Varying a nanobody against a DNA ligase family protein

The target is the ATP-dependent DNA ligase family profile domain-containing protein.

Target sequence, possibly a single domain: MGRRKPTGKSEFVLFDVYYEDGSRTSNRKVPSDVVGGLEGDEPARDFFEAQDREIAERSGRSRSPIQRIARSSTK

Starting nanobody, numbered sequentially along the chain: EVQLVESGGGLVQPGRSLTLSCAASGSTGSSYLDGWYRQAPGKQRELVAAIYSTVTFYADSVKGRFTISRDNAKNSIYLQMNSLRPEDTALYYCARKDLLGLGPRYWGQGTQVTVSS

In silico complex, binder last:
């Protein structure tokens, strides 16, 4: 029993994001502060849509629309 | 270095409204998660509201009463607090995090809101 207990909750929650074109990204981070309330995980979808828009503006290439999200397995 | 200065706190009666303001300066990033947090004596600091790009997030206890907004031209973040209750009494902090960078979350010094009869 030498292992130290975890000292706190993760700052982020991880999601897999599935796109209309069949692609996906995995283990995407959302600040844990903004999910888990009465709206469940819907705020995380909004967060990733905004993040994808920011990335598209910087890169000049858009991603396909998000089809769905799911919390990443394990953990 | 990012600096955040809150204003607008005060003593008000239950049911009244206040608007908090946060002036940000020194920012060099472009993808910020901005938010308002509060801490009452003897309690942990908790998120009240956050804004990222065009999306907003609220603690369950303030939904429908508080509204966060941001004016990018003035580099300012606002919290409109309506229907204030005694349990909203706390020191309110503005916070900013550049989600593309590895830097810390930056905090203001706080503005006191007291809701009492």
């Amino acid at each position: 029993m030498g292992r130290r207990k975890p000292t706190g909750k993760s700052e982020f929650v991880l999601f897999d994001v599935y796109y209309e074109d069949g692609s996906r990204t995995s283990n995407r981070k959302v600040p844990s502060d903004v999910v888990g309330g009465l709206e469940g995980d819907e705020p995380a979808r909004d967060f990733f849509e905004a993040q994808d828009r920011e990335i598209a503006e910087r890169s000049g290439r858009s991603r396909s629309p998000i089809q769905r999200i799911a919390r990443s397995s394990t953990k | 270095e990012v600096q955040l200065v809150e204003s607008g706190g005060g003593l008000v009666q239950p049911g009244r409204s206040l608007t908090l303001s946060c002036a940000a300066s020194g920012s060099t990033g472009s993808s910020y998660l901005d938010g308002w947090y509060r801490q009452a004596p003897g309690k942990q600091r908790e998120l009240v509201a956050a804004i990222y790009s065009t999306v907003t997030f609220y603690a369950d206890s303030v939904k429908g009463r508080f509204t966060i907004s941001r004016d990018n031209a003035k580099n300012s973040i606002y919290l409109q607090m309506n229907s204030l209750r005694p349990e909203d009494t706390a020191l309110y902090y503005c916070a900013r995090k550049d989600l593309l960078g590895l830097g810390p979350r930056y905090w203001g010094q706080g503005t006191q809101v007291t809701v009492s009869s």

All structures and binding effects here are computed rather than measured, and may be mistaken.

In the nanobody's CDR2 loop, Y52 rests against target F47, A50 and Q51, and V55 against target D46 and A50. What happens when both shrink, in Y52L+V55A?

Prediction: A large loss against the starting design. The variant has no reliable modelled position on the target. The smaller side chains probably cover less of the target's helix, though their separate effects are unknown.

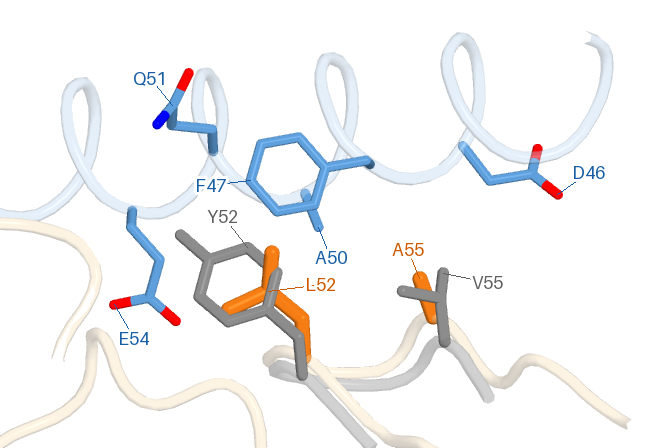
Y52L+V55A, with old side chains in gray, new ones in orange, and target D46, F47, A50, Q51 and E54 in blue. Only one of the repeated predictions is pictured each time, with dashes for its possible hydrogen bonds; the description keeps to bonds found in a majority of the models.

In CDR1, S30 hydrogen-bonds to target R58, while S31 grazes target E54 and R58. F57 in CDR2 nestles against target V34, P43 and F47. How does S30Y+S31N+F57I fare?

Prediction: The modelled interaction gets weaker, and the binding geometry is uncertain. Losing either the serine's hydrogen bond or the flat ring on a nonpolar patch could be responsible.

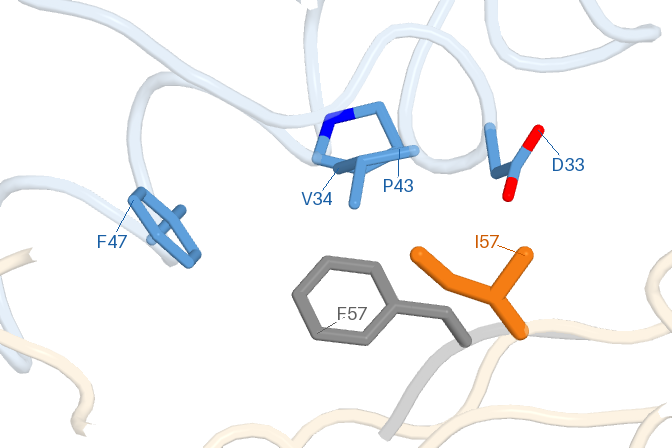
F57I beside target D33, V34, P43 and F47.

Like the nanobody's F57, L99 in CDR3 leans on target F47. What if both change along with the lightly engaged S31, in S31N+F57Y+L99G?

Prediction: The loss is large, with no trustworthy complex to inspect. Glycine removes a nonpolar side chain and loosens the loop, while tyrosine may push a hydroxyl into a greasy patch.

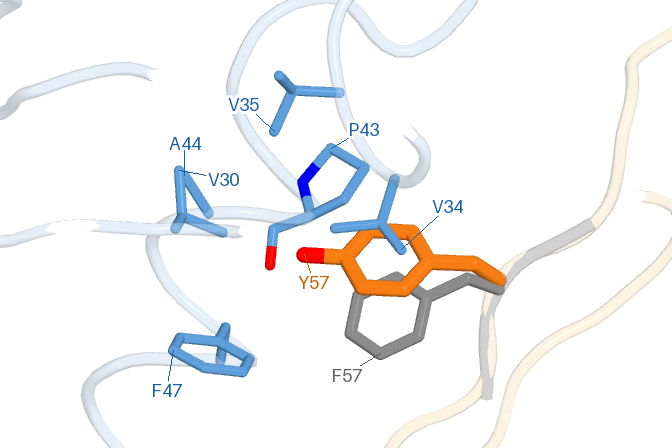
F57Y laid onto the earlier design's pose, near target V34, P43 and F47.

L33 in CDR1 touches target P31, and G103 in CDR3 has no stable contact. What does L33M+G103W do?

Prediction: A gain, making this variant the running best. M33 reaches target V34 as well as P31, and W103 spreads over target K29, V30, P31 and F47. The nanobody's K97 also meets target P31. The broad tryptophan ring plausibly buries surface that glycine leaves open, but methionine may share the credit.

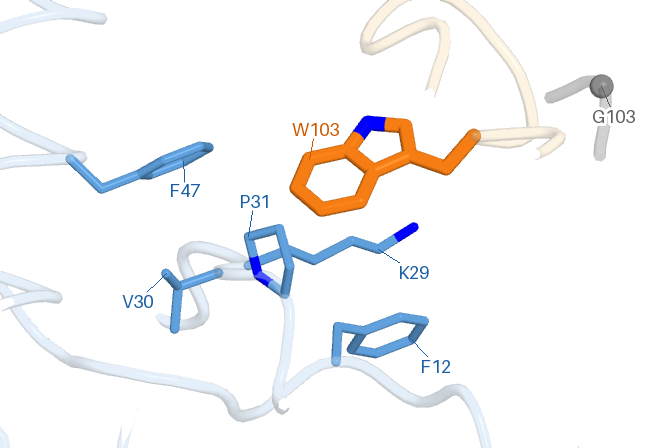
G103W, with the old binder laid onto the new pose, among target F12, K29, V30, P31 and F47.

L100 in CDR3 makes no lasting contact with the target. Does L100D matter?

Prediction: The modelled interaction gets stronger, and D100 is carried forward. Aspartate finds no steady partner either, so contacts do not explain the result. An exposed loop position may simply suit a polar residue.

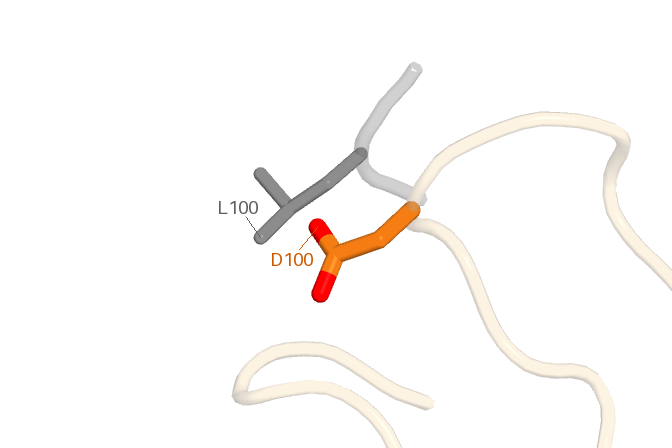
L100D, with no target residue close enough to be drawn.

The nanobody's F57 covers target V34, P43 and F47, and R105 in CDR3 forms salt bridges with target E11 and D33. What follows from F57I+R105V?

Prediction: This is a loss relative to the running best. I57 retains only target V34, and V105 has no stable partner. The nanobody's K97 switches its salt bridge from target E11 to D33, and its Y52 stops packing against target E54. Isoleucine seems too small to span the patch, although the charge rearrangement may also contribute.

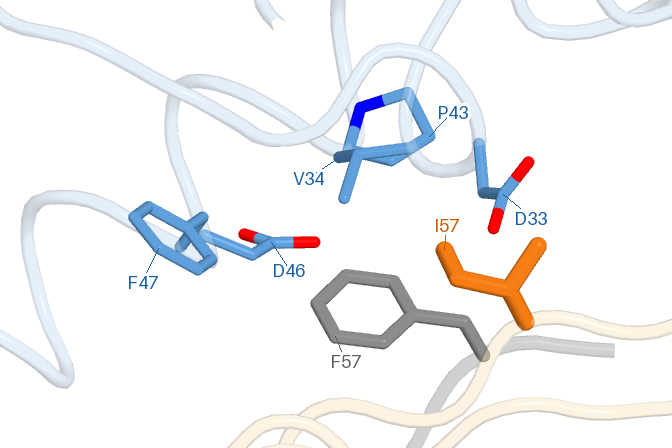
F57I with target D33, V34, P43, D46 and F47.

In the running best, Y52 lies along target F47, A50, Q51 and E54, hydrogen-bonding to E54, while V55 touches target A50. What if the two swap side chains, in Y52V+V55Y?

Prediction: The modelled interaction gets much weaker, and no dependable arrangement emerges. A ring at position 55 apparently cannot stand in for one at 52, and may crowd the helix.

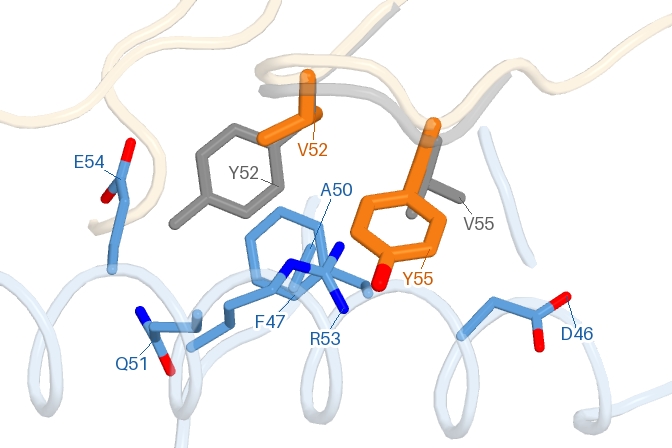
Y52V+V55Y laid onto the earlier design's pose, beside target D46, F47, A50, Q51, R53 and E54.

The nanobody's M33 contacts target P31 and V34, its Y52 lines the helix, and K97 in CDR3 pairs with target E11 while touching P31. Where does M33W+Y52L+K97L lead?

Prediction: To a loss. W33 adds target F47, but L52 gives up target E54, and L97 keeps target P31 without the salt bridge. The nanobody's S53 picks up target E54, while its F57 and D60 lose their packing against target V34 and L38, respectively. The missing polar links and disturbed packing probably outweigh the additions.

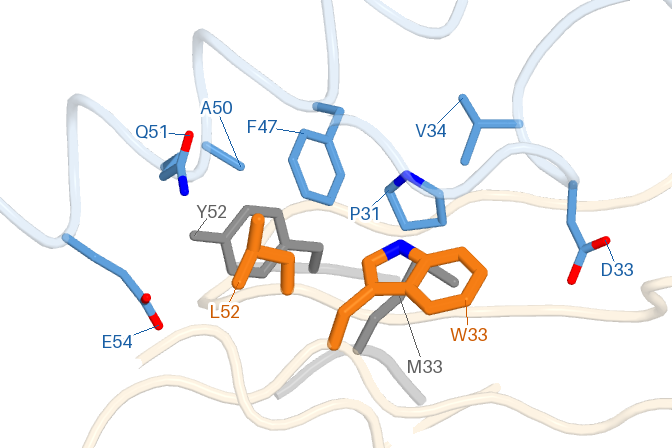
Y52L+M33W among target P31, V34, F47, A50, Q51 and E54.

The nanobody's S30 now only brushes target E54 and R58, and G101 in CDR3 skims target K29. Its F57 still covers the nonpolar patch. How about S30R+F57Y+G101L?

Prediction: A large loss, with the nanobody's placement unresolved. Both variants containing F57Y fare badly, suggesting that the patch has little room for a hydroxyl, though neither isolates that change.

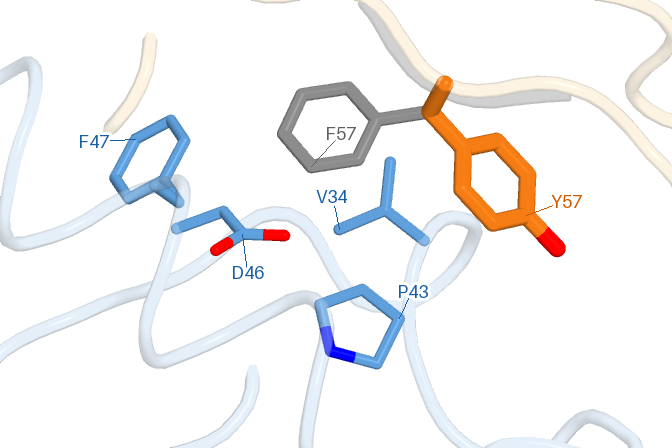
F57Y laid onto the earlier design's pose, facing target V34, P43, D46 and F47.

The nanobody's Y52 holds the helix, its W103 covers target K29, V30, P31 and F47, and its R105 pairs with target E11 and D33. What is the effect of Y52H+W103Y+R105H?

Prediction: A much weaker modelled interaction, without a credible binding mode. Smaller rings at 52 and 103 offer less surface, and a mostly neutral histidine is probably a poor partner for the acids.

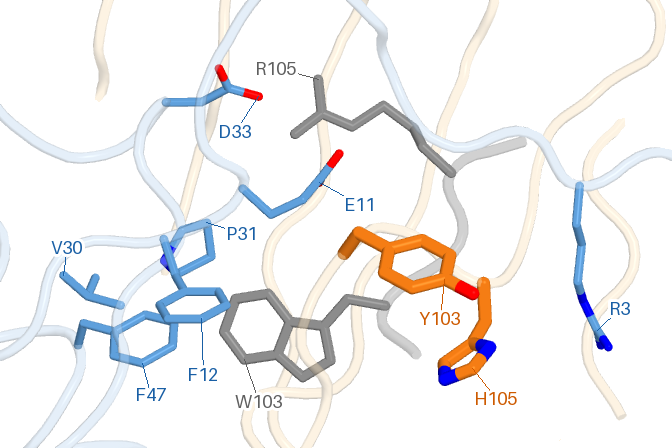
W103Y+R105H near target E11, F12, V30, P31, D33 and F47.

Target F47 is a packing partner for both Y52 and L99 of the nanobody. What comes of Y52N+L99E?

Prediction: The variant suffers a large loss and cannot be placed with confidence. A short amide and a charged carboxylate are likely poor company for the target's phenyl ring.

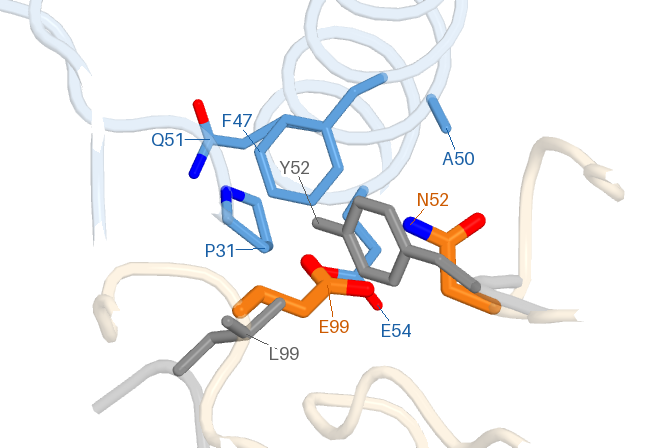
Y52N+L99E laid onto the earlier design's pose, with target P31, F47, A50, Q51 and E54.

Besides packing along the helix, the nanobody's Y52 hydrogen-bonds to target E54. L102 and P104 in CDR3 have no regular partners. How does Y52F+L102N+P104E compare?

Prediction: Essentially unchanged, so the running best stays. F52 preserves the packing without the hydrogen bond, and neighbouring S53 now touches target E54. N102 and E104 remain unengaged. This suggests that the ring at 52 matters more than its hydroxyl.

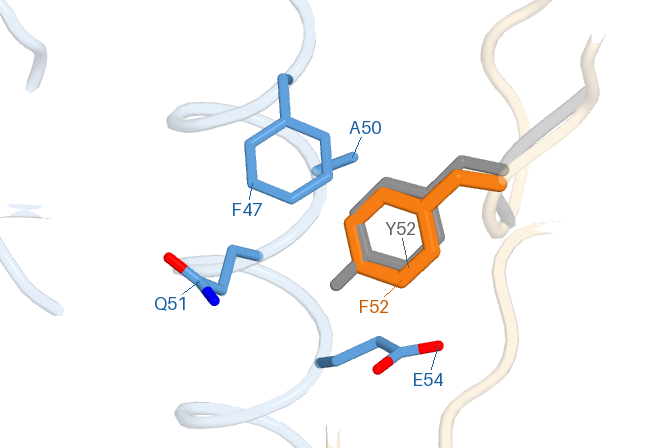
Y52F against target F47, A50, Q51 and E54.

In CDR3, K97 pairs with target E11 and touches P31, G101 grazes target K29, and R105 bridges to target E11 and D33. What does K97R+G101D+R105A bring?

Prediction: A gain, and all three changes join the running best. R97 keeps the salt bridge to target E11 and packs against F12. D101 still only skims target K29, A105 has no steady contact, and the nanobody's M33 trades target V34 for F47. Arginine's flat, charged tip may suit an acid beside an aromatic ring, but its contribution is not isolated.

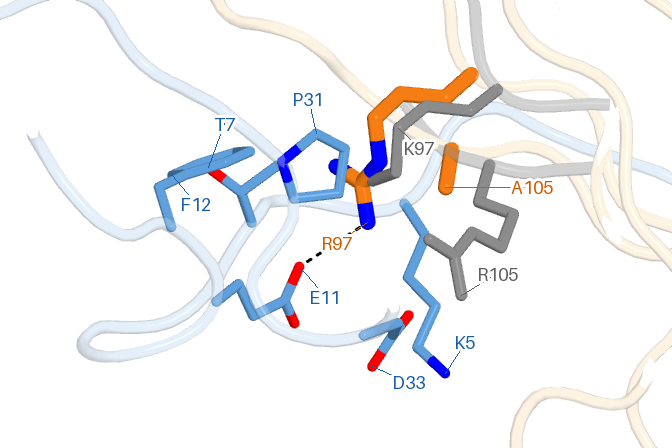
K97R+R105A near target E11, F12, P31 and D33.

The nanobody's W103 now lies across target F12, K29, V30, P31 and F47, while its P104 has no stable contact. What happens with W103D+P104R?

Prediction: The modelled interaction gets weaker. The nanobody shifts, leaving D103 just grazing target R4, and R104 unpartnered. Its L102 moves onto target F12 and K29, and its R97 onto target P31, perhaps making up for part of the surface that tryptophan covered.

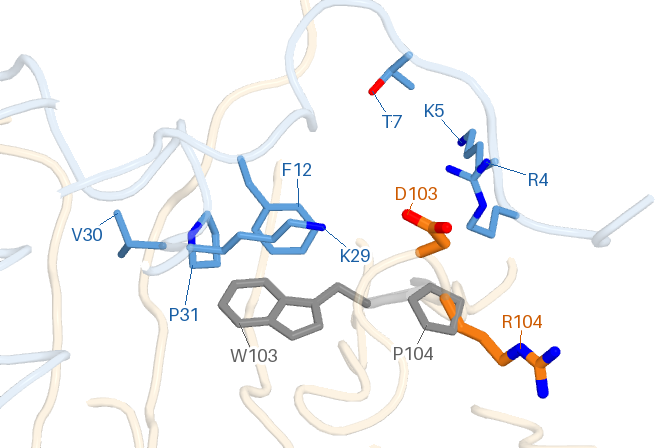
W103D+P104R with target R4, F12, K29, V30 and P31.

The nanobody's Y52 still lines the helix and bonds to target E54, and its P104 is still free of steady contacts. How does Y52E+P104L turn out?

Prediction: As a large loss, with no well-defined complex. Glutamate removes the ring and would put negative charge near target E54, making it the likelier cause.

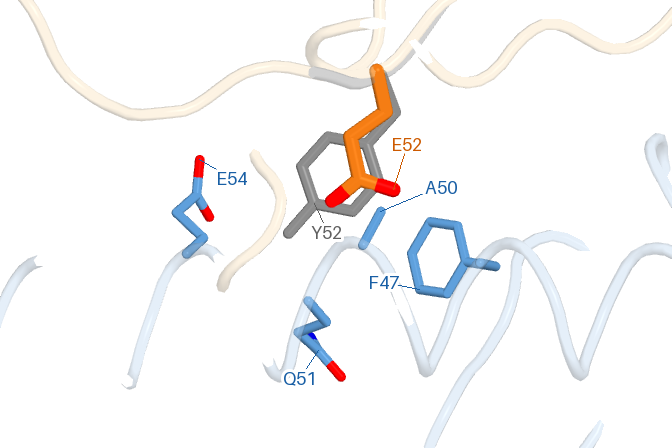
Y52E laid onto the earlier design's pose, beside target F47, A50, Q51 and E54.

Both S31 and Y52 of the running best hydrogen-bond to target E54, whereas Y106 in CDR3 has no consistent contact. What about S31R+Y52S+Y106Q?

Prediction: The modelled interaction becomes far weaker, and the geometry is too uncertain to read. Serine at 52 probably leaves the helix uncovered, though the other changes may add to the cost.

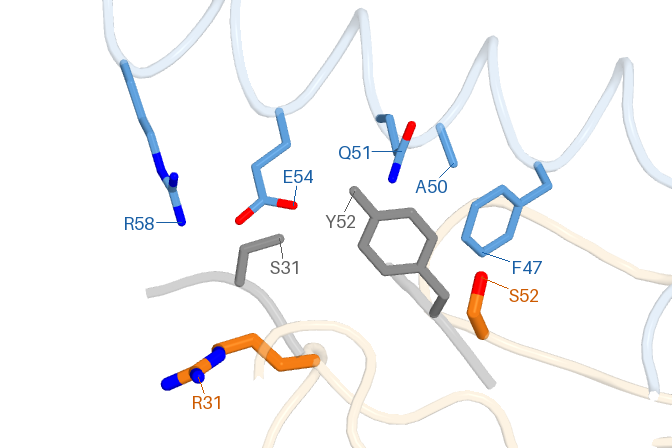
Y52S+S31R near target F47, A50, Q51, E54 and R58.

The nanobody's small S31 sits within hydrogen-bonding reach of target E54. What does S31Y do by itself?

Prediction: It causes a large loss. Y31 packs against target E54 and R58 in place of the hydrogen bond, and the nanobody shifts. Its T54 gains a hydrogen bond to target R53, and its R97 leaves target E11 for D33 and P31. Its M33 loses target F47, and framework Y37 loses its hydrogen bond to target D33. The bulky ring seems to lever the interface out of alignment.

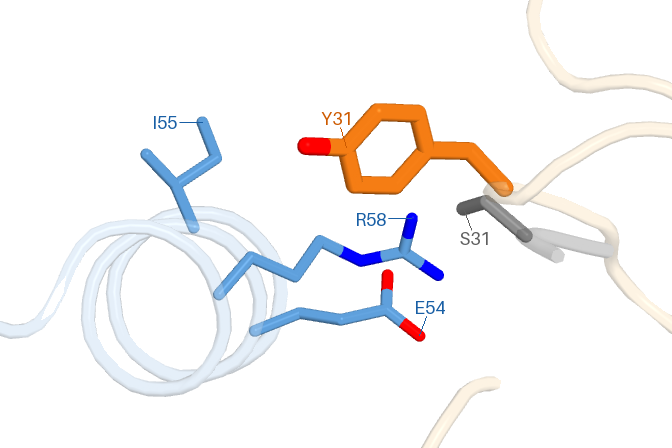
S31Y beside target E54, I55 and R58.

The best design overall carries L33M+K97R+L100D+G101D+G103W+R105A. It shows a large predicted gain over the start, with a confidently modelled interface.

Its sequence: EVQLVESGGGLVQPGRSLTLSCAASGSTGSSYMDGWYRQAPGKQRELVAAIYSTVTFYADSVKGRFTISRDNAKNSIYLQMNSLRPEDTALYYCARRDLDDLWPAYWGQGTQVTVSS

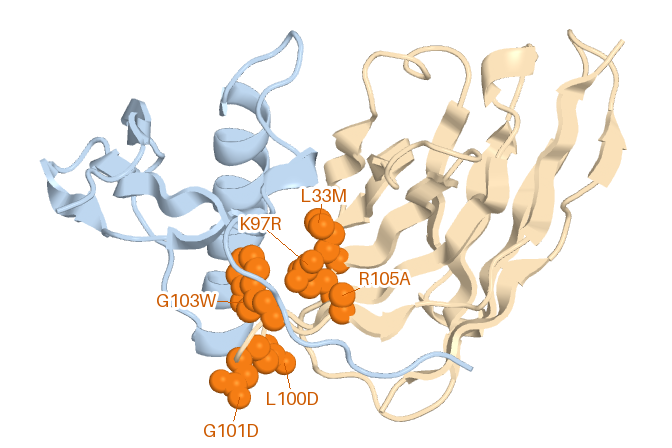
The whole final complex, with the target in pale blue, the nanobody in pale orange, and side chains that differ from the start as orange spheres.

The predictions favor a binder that surrounds target F47 with nonpolar side chains. On the nanobody, that means tyrosine or phenylalanine at 52 along the helix, phenylalanine at 57 over target V34 and P43, and tryptophan at 103 across the target's strands, supported by M33, V55 and L99. Most of these preferences are inferred from combined changes.

Around that core, the favored design has a small hydrogen-bonding serine at 31 for target E54 and a positive side chain at 97 for target E11. It prefers aspartate to leucine at 100 and can do without arginine at 105. The framework contributes too, though it is never varied here: Y37 and L47 meet target D33, D60 meets target L38, and K63 pairs with target E39.

The predictions argue against a bulky ring at nanobody position 31, small or charged replacements at 52, isoleucine or tyrosine at 57, and giving up L99 or W103.